# Side-chain replacements in a minibinder against (R)-specific enoyl-CoA hydratase

The target is a bacterial (R)-specific enoyl-CoA hydratase, with the sequence: MDGAVSGVPFAVGQRAEFRRTVTEADLVNFAGVSGDYNPLHTDVQYAGRSRFGERVAHGMLLGAYVSAVLGNRLPGPGAILLSCSLRFLRPTRVGDTVTVWVEVAGVREDKPVVTLRVGCTNQRDEPVVEGEAVCLWEPVEVR

The starting design is an 89-residue minibinder, with the sequence: GEEEFLRRVERAIREGMEEEGLDLEEVEREIERQFREMAREVIREVREQGWAEVVFVFRLKDGRLIMFRFNFERDGDDIDIDLKVEELS

Predicted complex (target, then binder):
């Protein structure tokens, strides 16, 4: 990293990934923590009669996976999410395996701000989520 | 087209913020800027699969996180736009 003003340790093109199979517990836990009990995510009979044929994951469950990669891996601990935009392209169902990815798209020279492209692809290599995140890099020294 | 879609998005943002008692001009401008970049793709997705969902999350200076959740649904030749504005923290 050559940012003399910002000095962040990230470069355009740097990438991190995380792969996860979506479980029933994920849907239940996300409904609980988010308060989003839309029956498309929670009611097997209701969702079975929907256009999807079965329960589908909350789009924002996948947003939470993106957040996890941002916070755990790239930029990692010290990242403060300033903004995030997500486009949900395909439904995700229990049993789908998603690859969650982030990639540095820009680094400010004047501030410790990193812009990342983000997304999820499923086991068929189809995009499920695409978006952008802007993070402030403010790591804290741990004793 | 794209311009009519963008005008309807702009209206939805303003109305949604007014309903929540929010005046976030900088956030509104940033959402509008991003939609100008993605409008063509969103319109295409709605026309092909019947729906699209776009979410923005912004951290305000006072630490609050505000979520803008757009749901787009195909309605004949039109696209229905639903915006939910919600404080997350």
């Amino acid at each position: 990293m050559d940012g003399a003003v910002s000095g962040v340790p990230f470069a355009v093109g740097q990438r991190a990934e995380f792969r996860r199979t979506v479980t029933e517990a994920d849907l239940v836990n996300f409904a609980g923590v988010s308060g989003d009990y839309n029956p498309l995510h929670t009611d097997v009979q209701y969702a079975g009669r929907s256009r999807f044929g079965e329960r589908v994951a909350h789009g924002m469950l996948l947003g939470a996976y993106v957040s996890a990669v941002l916070g755990n891996r790239l930029p990692g601990p010290g990242a403060i999410l300033l903004s995030c935009s997500l486009r949900f392209l395909r439904p995700t169902r229990v049993g789908d395996t998603v690859t969650v990815w982030v990639e540095v798209a820009g680094v400010r020279e004047d501030k410790p701000v990193v812009t990342l492209r983000v997304g999820c692809t499923n086991q068929r290599d189809e995009p499920v989520v695409e978006g952008e995140a802007v993070c402030l890099w403010e790591p804290v020294e741990v004793r | 087209g794209e311009e009519e879609f963008l005008r309807r998005v702009e209206r939805a943002i303003r109305e949604g913020m007014e309903e929540e008692g929010l005046d976030l001009e900088e956030v509104e401008r940033e959402i509008e800027r991003q939609f100008r970049e993605m409008a063509r793709e969103v319109i295409r997705e709605v026309r092909e699969q019947g729906w699209a969902e776009v979410v923005f999350v912004f951290r305000l200076k006072d630490g609050r996180l505000i979520m803008f959740r757009f749901n787009f649904e195909r309605d004949g030749d039109d696209i229905d736009i639903d915006l939910k504005v919600e404080e997350l923290s």

All structures and binding outcomes described here are computed predictions, and none has been measured.

1. Per the model, I66R probably leaves affinity for the target about where it is. Position 66 lies in the binder's second strand, and neither isoleucine nor arginine makes a lasting contact with the target from there. Elsewhere, binder W51 loses its packing against target F88, without evident cost. A new positive charge presumably has little to offer where it finds no partner. The starting design remains the current lead.

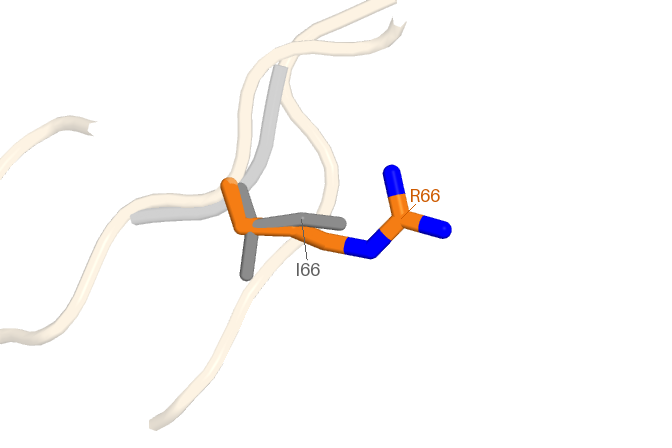
The I66R site, with the old side chain in gray and the new one in orange; target residues, blue in these close-ups, are too distant to be drawn here. In every panel, a dashed line is a polar contact in that particular model; the description keeps to bonds found in a majority of the models.

2. With E53Y, the binder is expected to bind less tightly. E53, in the binder's first strand, forms a main-chain hydrogen bond with target F88 and also rests against that residue. A tyrosine next to a phenylalanine might seem a natural match, but the variant cannot be placed on the target with confidence, so its contacts are unknown. The site may depend on the particular shape or charge of glutamate, which is retained.

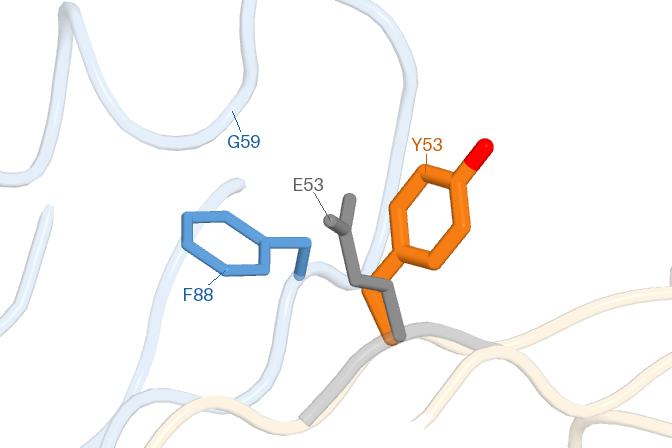
E53Y near target G59 and F88, with the variant superimposed on the earlier design's pose.

3. The predicted effect of V55L is to destabilize binding. V55, also in the first strand, hydrogen-bonds through its backbone to target L86, while its side chain lies against target M60 and F88. Leucine is just as suited to nonpolar neighbours but reaches farther, and with it the binding pose becomes uncertain. A reasonable inference is that the space between the paired strands and target M60 is limited. The replacement is discarded.

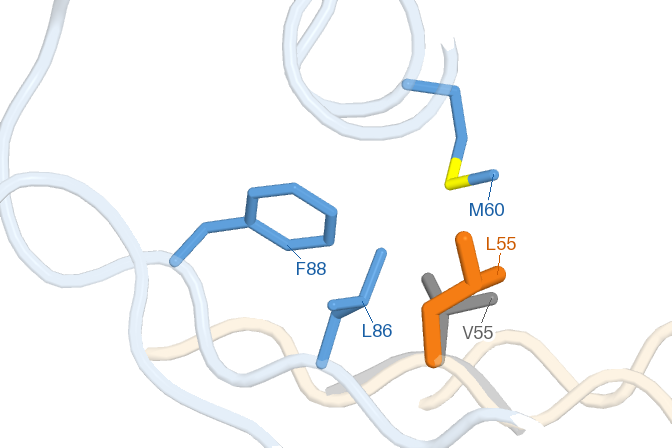
V55L beside target M60, L86 and F88, with the variant superimposed on the earlier design's pose.

4. According to the model, E41Q probably lowers affinity. E41 belongs to the binder's second helix and only grazes target R87. Glutamine keeps nearly the same shape while removing the negative charge, and the variant has no dependable pose. Even without a close salt bridge, an acidic group here may help by attracting the target arginine. The current lead is unchanged.

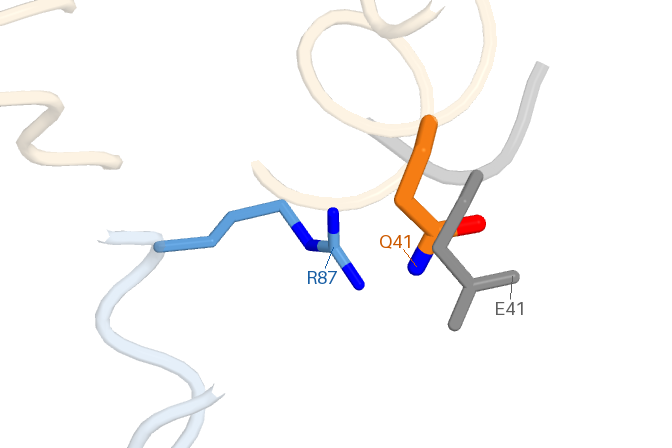
E41Q and target R87.

5. With E41D and R69Q together, the binder is expected to bind much more tightly. In the second helix, D41 forms a salt bridge with target R87, which the longer glutamate only brushed. In the second strand, R69 gives up its salt bridge with target D36, and Q69 finds no stable partner. Binder Q49 also loses its hydrogen bond to the backbone of target L89. The shorter acid may present its charge to R87 more effectively, which would fit the predicted cost of neutralizing this position in step 4. The two replacements arrive together, however, so neither can be given the credit. Both are carried forward in the new lead.

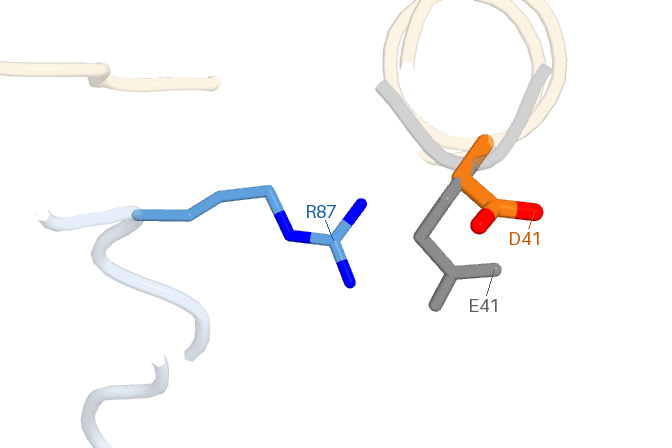
E41D and target R87.

6. The combination of Q49D and E73D is predicted to be strongly destabilizing for binding. In the current lead, Q49 of the second helix has only marginal contact with target L89, while E73 of the second strand forms a salt bridge with target R51. The variant's placement is unreliable. Shortening E73 could pull its carboxylate out of reach of R51, and D49 could bring an unpaired charge near a leucine, but the two possibilities cannot be separated. Neither replacement is kept.

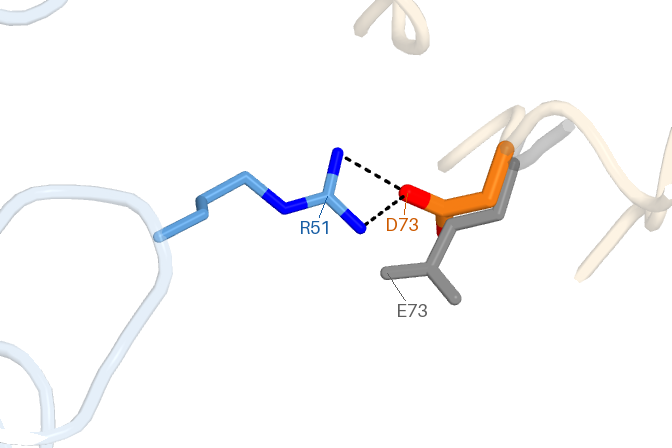
E73D and target R51.

7. Per the model, V55A probably raises affinity. Alanine preserves the first strand's backbone hydrogen bond with target L86 and still touches target F88, but no longer reaches target M60. Binder M67, in the second strand, now packs against M60 instead, and binder M38, in the second helix, comes to lie against target R87. In this background the smaller side chain may let the surrounding residues settle closer to the target, so that a contact lost at one position is recovered at another. This variant becomes the current lead.

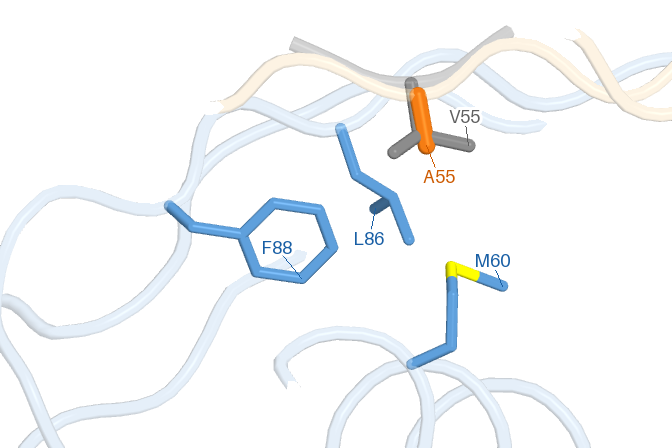
V55A among target M60, L86 and F88.

8. With V57T and K84R, the binder is expected to bind far less tightly. V57 continues the first strand's pairing through a main-chain hydrogen bond with target C84, whereas K84, in the binder's third strand, is only just in touch with target D36. No trustworthy pose emerges for the variant. Threonine resembles valine in shape but exchanges a methyl group for a hydroxyl, which is costly if buried without a partner. That is one possible cause, although the arginine may equally contribute. Both replacements are dropped.

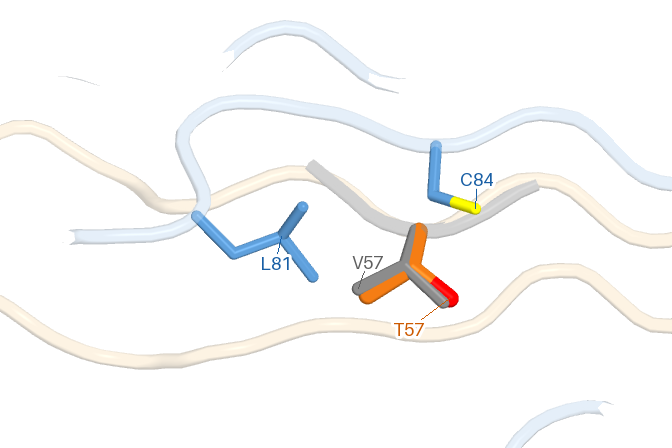
V57T near target L81 and C84, with the variant superimposed on the earlier design's pose.

9. The prediction for E53K together with E73Q is a large destabilization of binding. K53 keeps both the backbone hydrogen bond and the packing that glutamate has with target F88. Q73, being neutral, loses the salt bridge to target R51 and makes no persistent contact in its place. Binder W51 also comes away from target F52, R90 and P91. The loss of both an ion pair and much of the tryptophan's packing suggests that this end of the interface loosens, though either replacement could be responsible. The current lead stands.

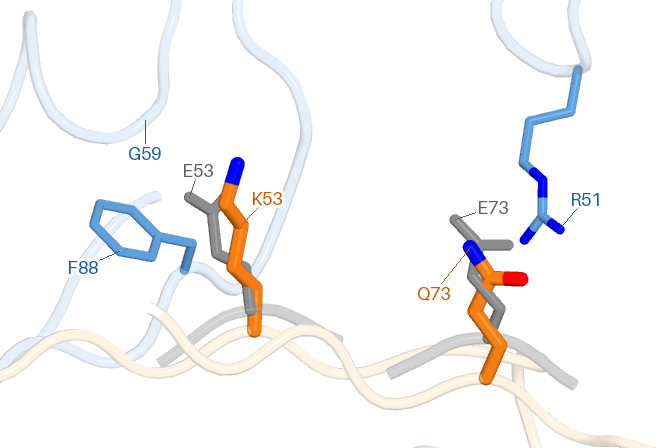
E53K and E73Q with target R51, G59 and F88.

10. In the model, E53N probably lowers affinity by a wide margin. Asparagine is shorter than glutamate, uncharged and generally less comfortable in a strand. The contacts of E53 with target F88 cannot be confirmed for N53, because the variant's position on the target is in doubt. Since tyrosine also fares poorly in the predictions, excess bulk cannot be the whole explanation at this position. Glutamate stays.

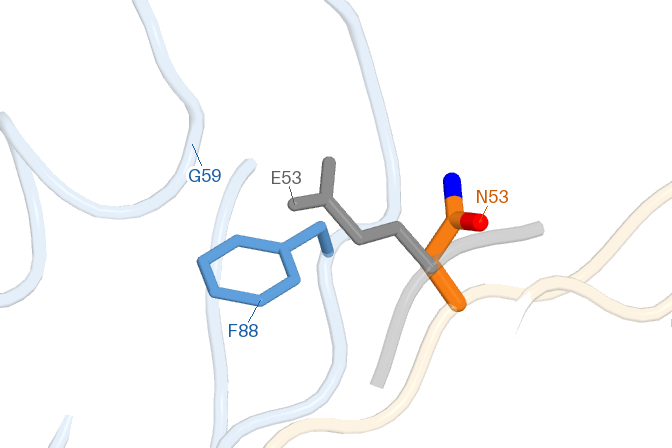
E53N near target G59 and F88.

11. With E53R, the binder is expected to bind much less tightly. Arginine offers a long aliphatic stem that could in principle lie against target F88 as glutamate does, but it reverses the charge, and the model again fails to settle on a pose. Every substitute tried at position 53 removes the carboxylate, so the negative charge may matter. The contacts do not explain why, as E53 shows no salt bridge with the target. The replacement is not adopted.

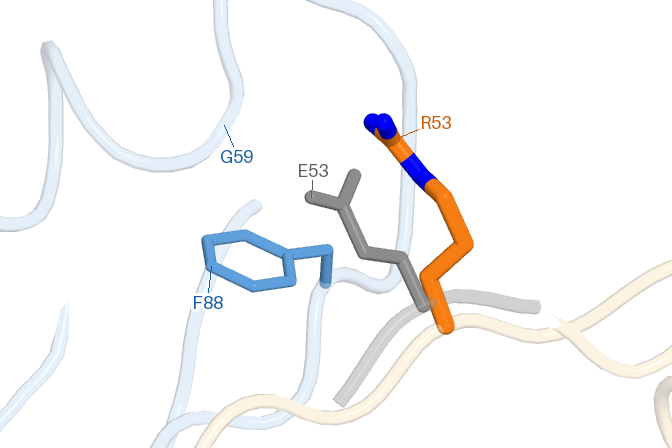
E53R near target G59 and F88.

12. V57I is predicted to stabilize binding. Isoleucine keeps the main-chain hydrogen bond with target C84, and no new contact appears to account for the gain. Like valine, it is nonpolar and β-branched, and so well suited to a strand. Its extra carbon may fill the local space a little better, a reading compatible with the poor predicted result of the threonine-containing variant in step 8. V57I is carried forward into the current lead.

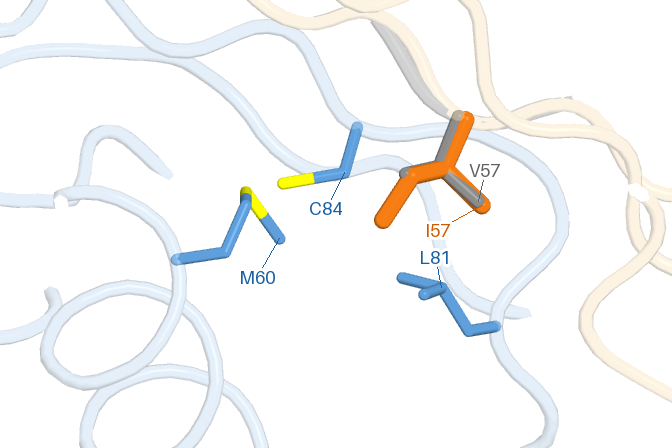
V57I with target M60, L81 and C84.

13. Per the model, Q34K combined with A55V probably does not alter affinity appreciably. In the second helix, the hydrogen bond from Q34 to target S85 gives way to a salt bridge from K34 to target E132. In the first strand, the restored valine regains contact with target M60 while keeping the packing against F88 and the backbone bond to L86. The replacements may each be nearly neutral, or they may offset one another; this step alone cannot tell. The current lead keeps Q34 and A55.

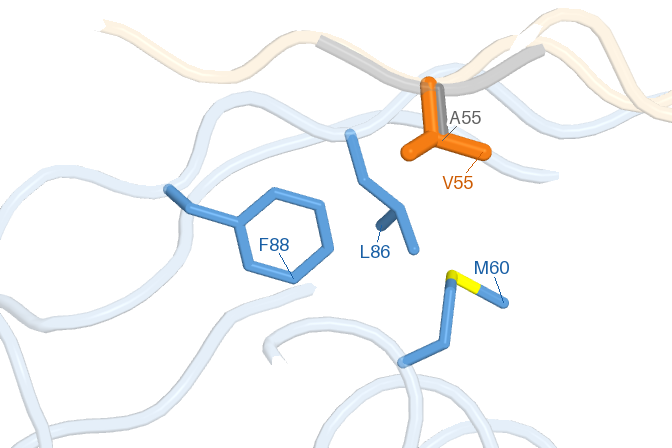
A55V among target M60, L86 and F88.

14. With V54I and F56W, the binder is expected to bind far less tightly. Both positions are in the first strand, on the face opposite residues 55 and 57. I54 still lies against target R87 and W56 against target S85, as their smaller predecessors do, but binder M38 loses its contact with R87. The added bulk may push the second helix away from the target, although it is unclear which side chain would be responsible. The pair is set aside.

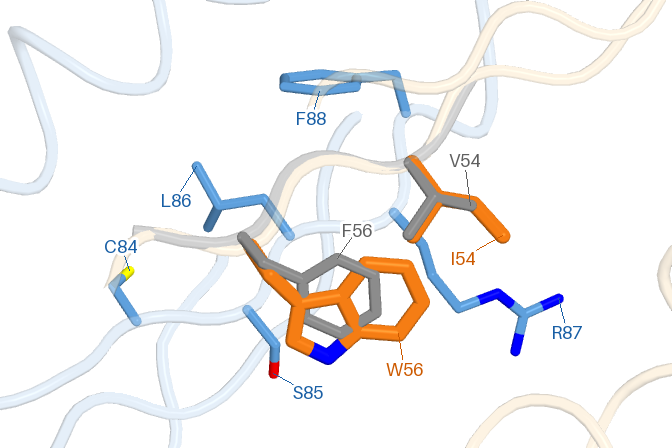
V54I and F56W alongside target C84, S85, L86, R87 and F88.

15. A55S is predicted to destabilize binding severely. Alanine holds a methyl group against target F88 while its backbone bonds to target L86. Serine adds only a hydroxyl, yet the complex can no longer be modelled with confidence. Because the larger valine is tolerated, size is an unlikely cause. More plausibly, the nonpolar surroundings of target M60 and F88 cannot satisfy a polar group. Alanine is retained.

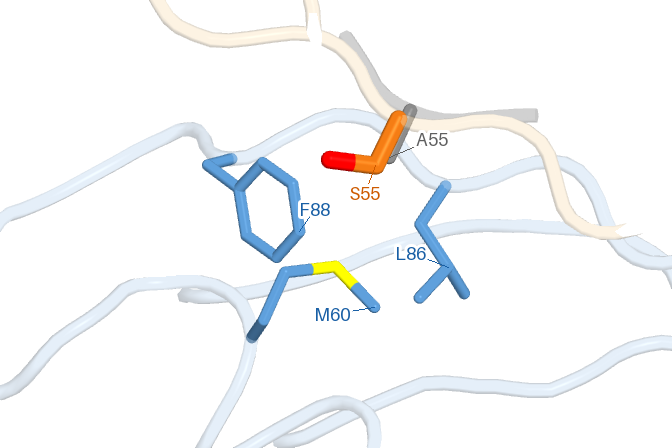
A55S among target M60, L86 and F88.

16. According to the model, A55Q with L65R probably lowers affinity sharply. Glutamine puts a long polar side chain where alanine meets target F88, and arginine puts a charge in the second strand where L65 lightly brushes target L81. The resulting pose is too uncertain to yield contacts. Q55 combines the suspected drawbacks of leucine and serine, namely length and polarity, but a contribution from R65 cannot be excluded. The current lead is kept.

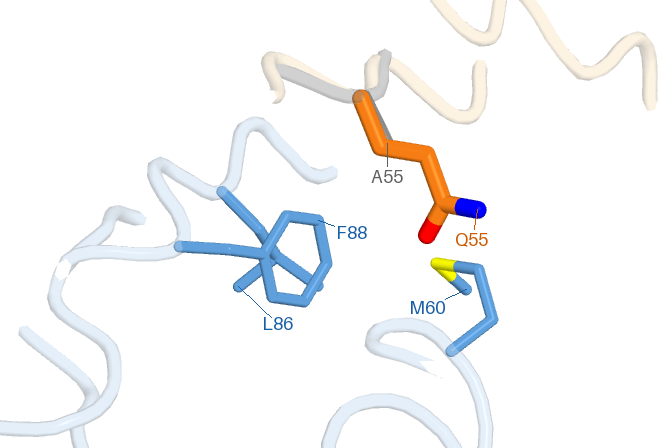
A55Q beside target M60, L86 and F88, with the variant superimposed on the earlier design's pose.

17. With Q34K alone, the binder is expected to bind about as tightly as the current lead. As in step 13, a salt bridge with target E132 takes the place of the hydrogen bond to target S85, and the two interactions appear to be of similar worth. This implies that A55V is also roughly neutral in step 13, so the predicted advantage of alanine in step 7 may depend on the background, which has since acquired I57. Q34K is not carried forward.

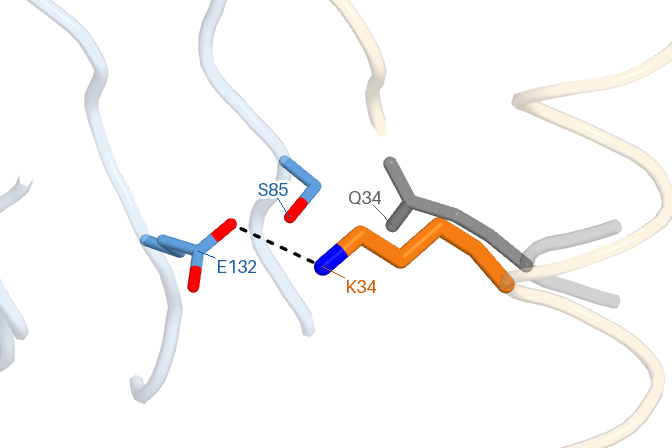
Q34K with target S85 and E132.

The best design overall is the lead from step 12, which carries E41D, V55A, V57I and R69Q. It is predicted to bind much more strongly than the starting design, and its interface is modelled with confidence. Its sequence is: GEEEFLRRVERAIREGMEEEGLDLEEVEREIERQFREMARDVIREVREQGWAEVAFIFRLKDGRLIMFQFNFERDGDDIDIDLKVEELS

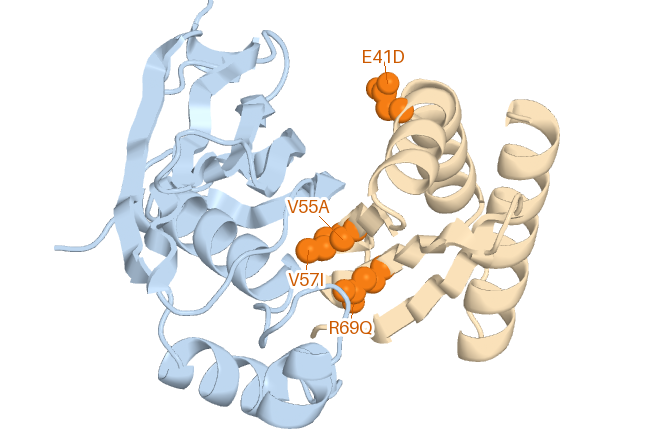
The whole final complex, with the target in pale blue, the binder in pale orange and the side chains that differ from the start as orange spheres.

The predictions favor a binder that pairs its first strand with the target's strand, through backbone hydrogen bonds from binder residues 53, 55, 57 and 59 to target F88, L86, C84 and L82, respectively. Along this strand they favor glutamate at 53, a small nonpolar residue at 55 (alanine, or valine alongside I57) and isoleucine at 57. On its other face, binder V54, F56 and F58 cover target R87, S85 and S83. At its ends, binder W51 lies against target F52, F88, R90 and P91, and binder R59 against target I80 and L82. Binder M67 covers target M60.

Around this core, the predictions favor acidic partners for the target's arginines: binder E45 pairs with R87, which binder M38 also contacts, and binder E73 pairs with R51. An acid at binder position 41 also appears useful, although the D41 salt bridge of step 5 is not among the final design's contacts. Binder position 34 accepts glutamine or lysine, and the salt bridge to target D36 appears dispensable. The changes to avoid are tyrosine, asparagine or arginine at 53, leucine or serine at 55, and glutamine at 41. On the weaker evidence of paired replacements, it is also prudent to avoid a polar residue at 57, added bulk at 54 and 56, and a shorter or neutral residue at 73.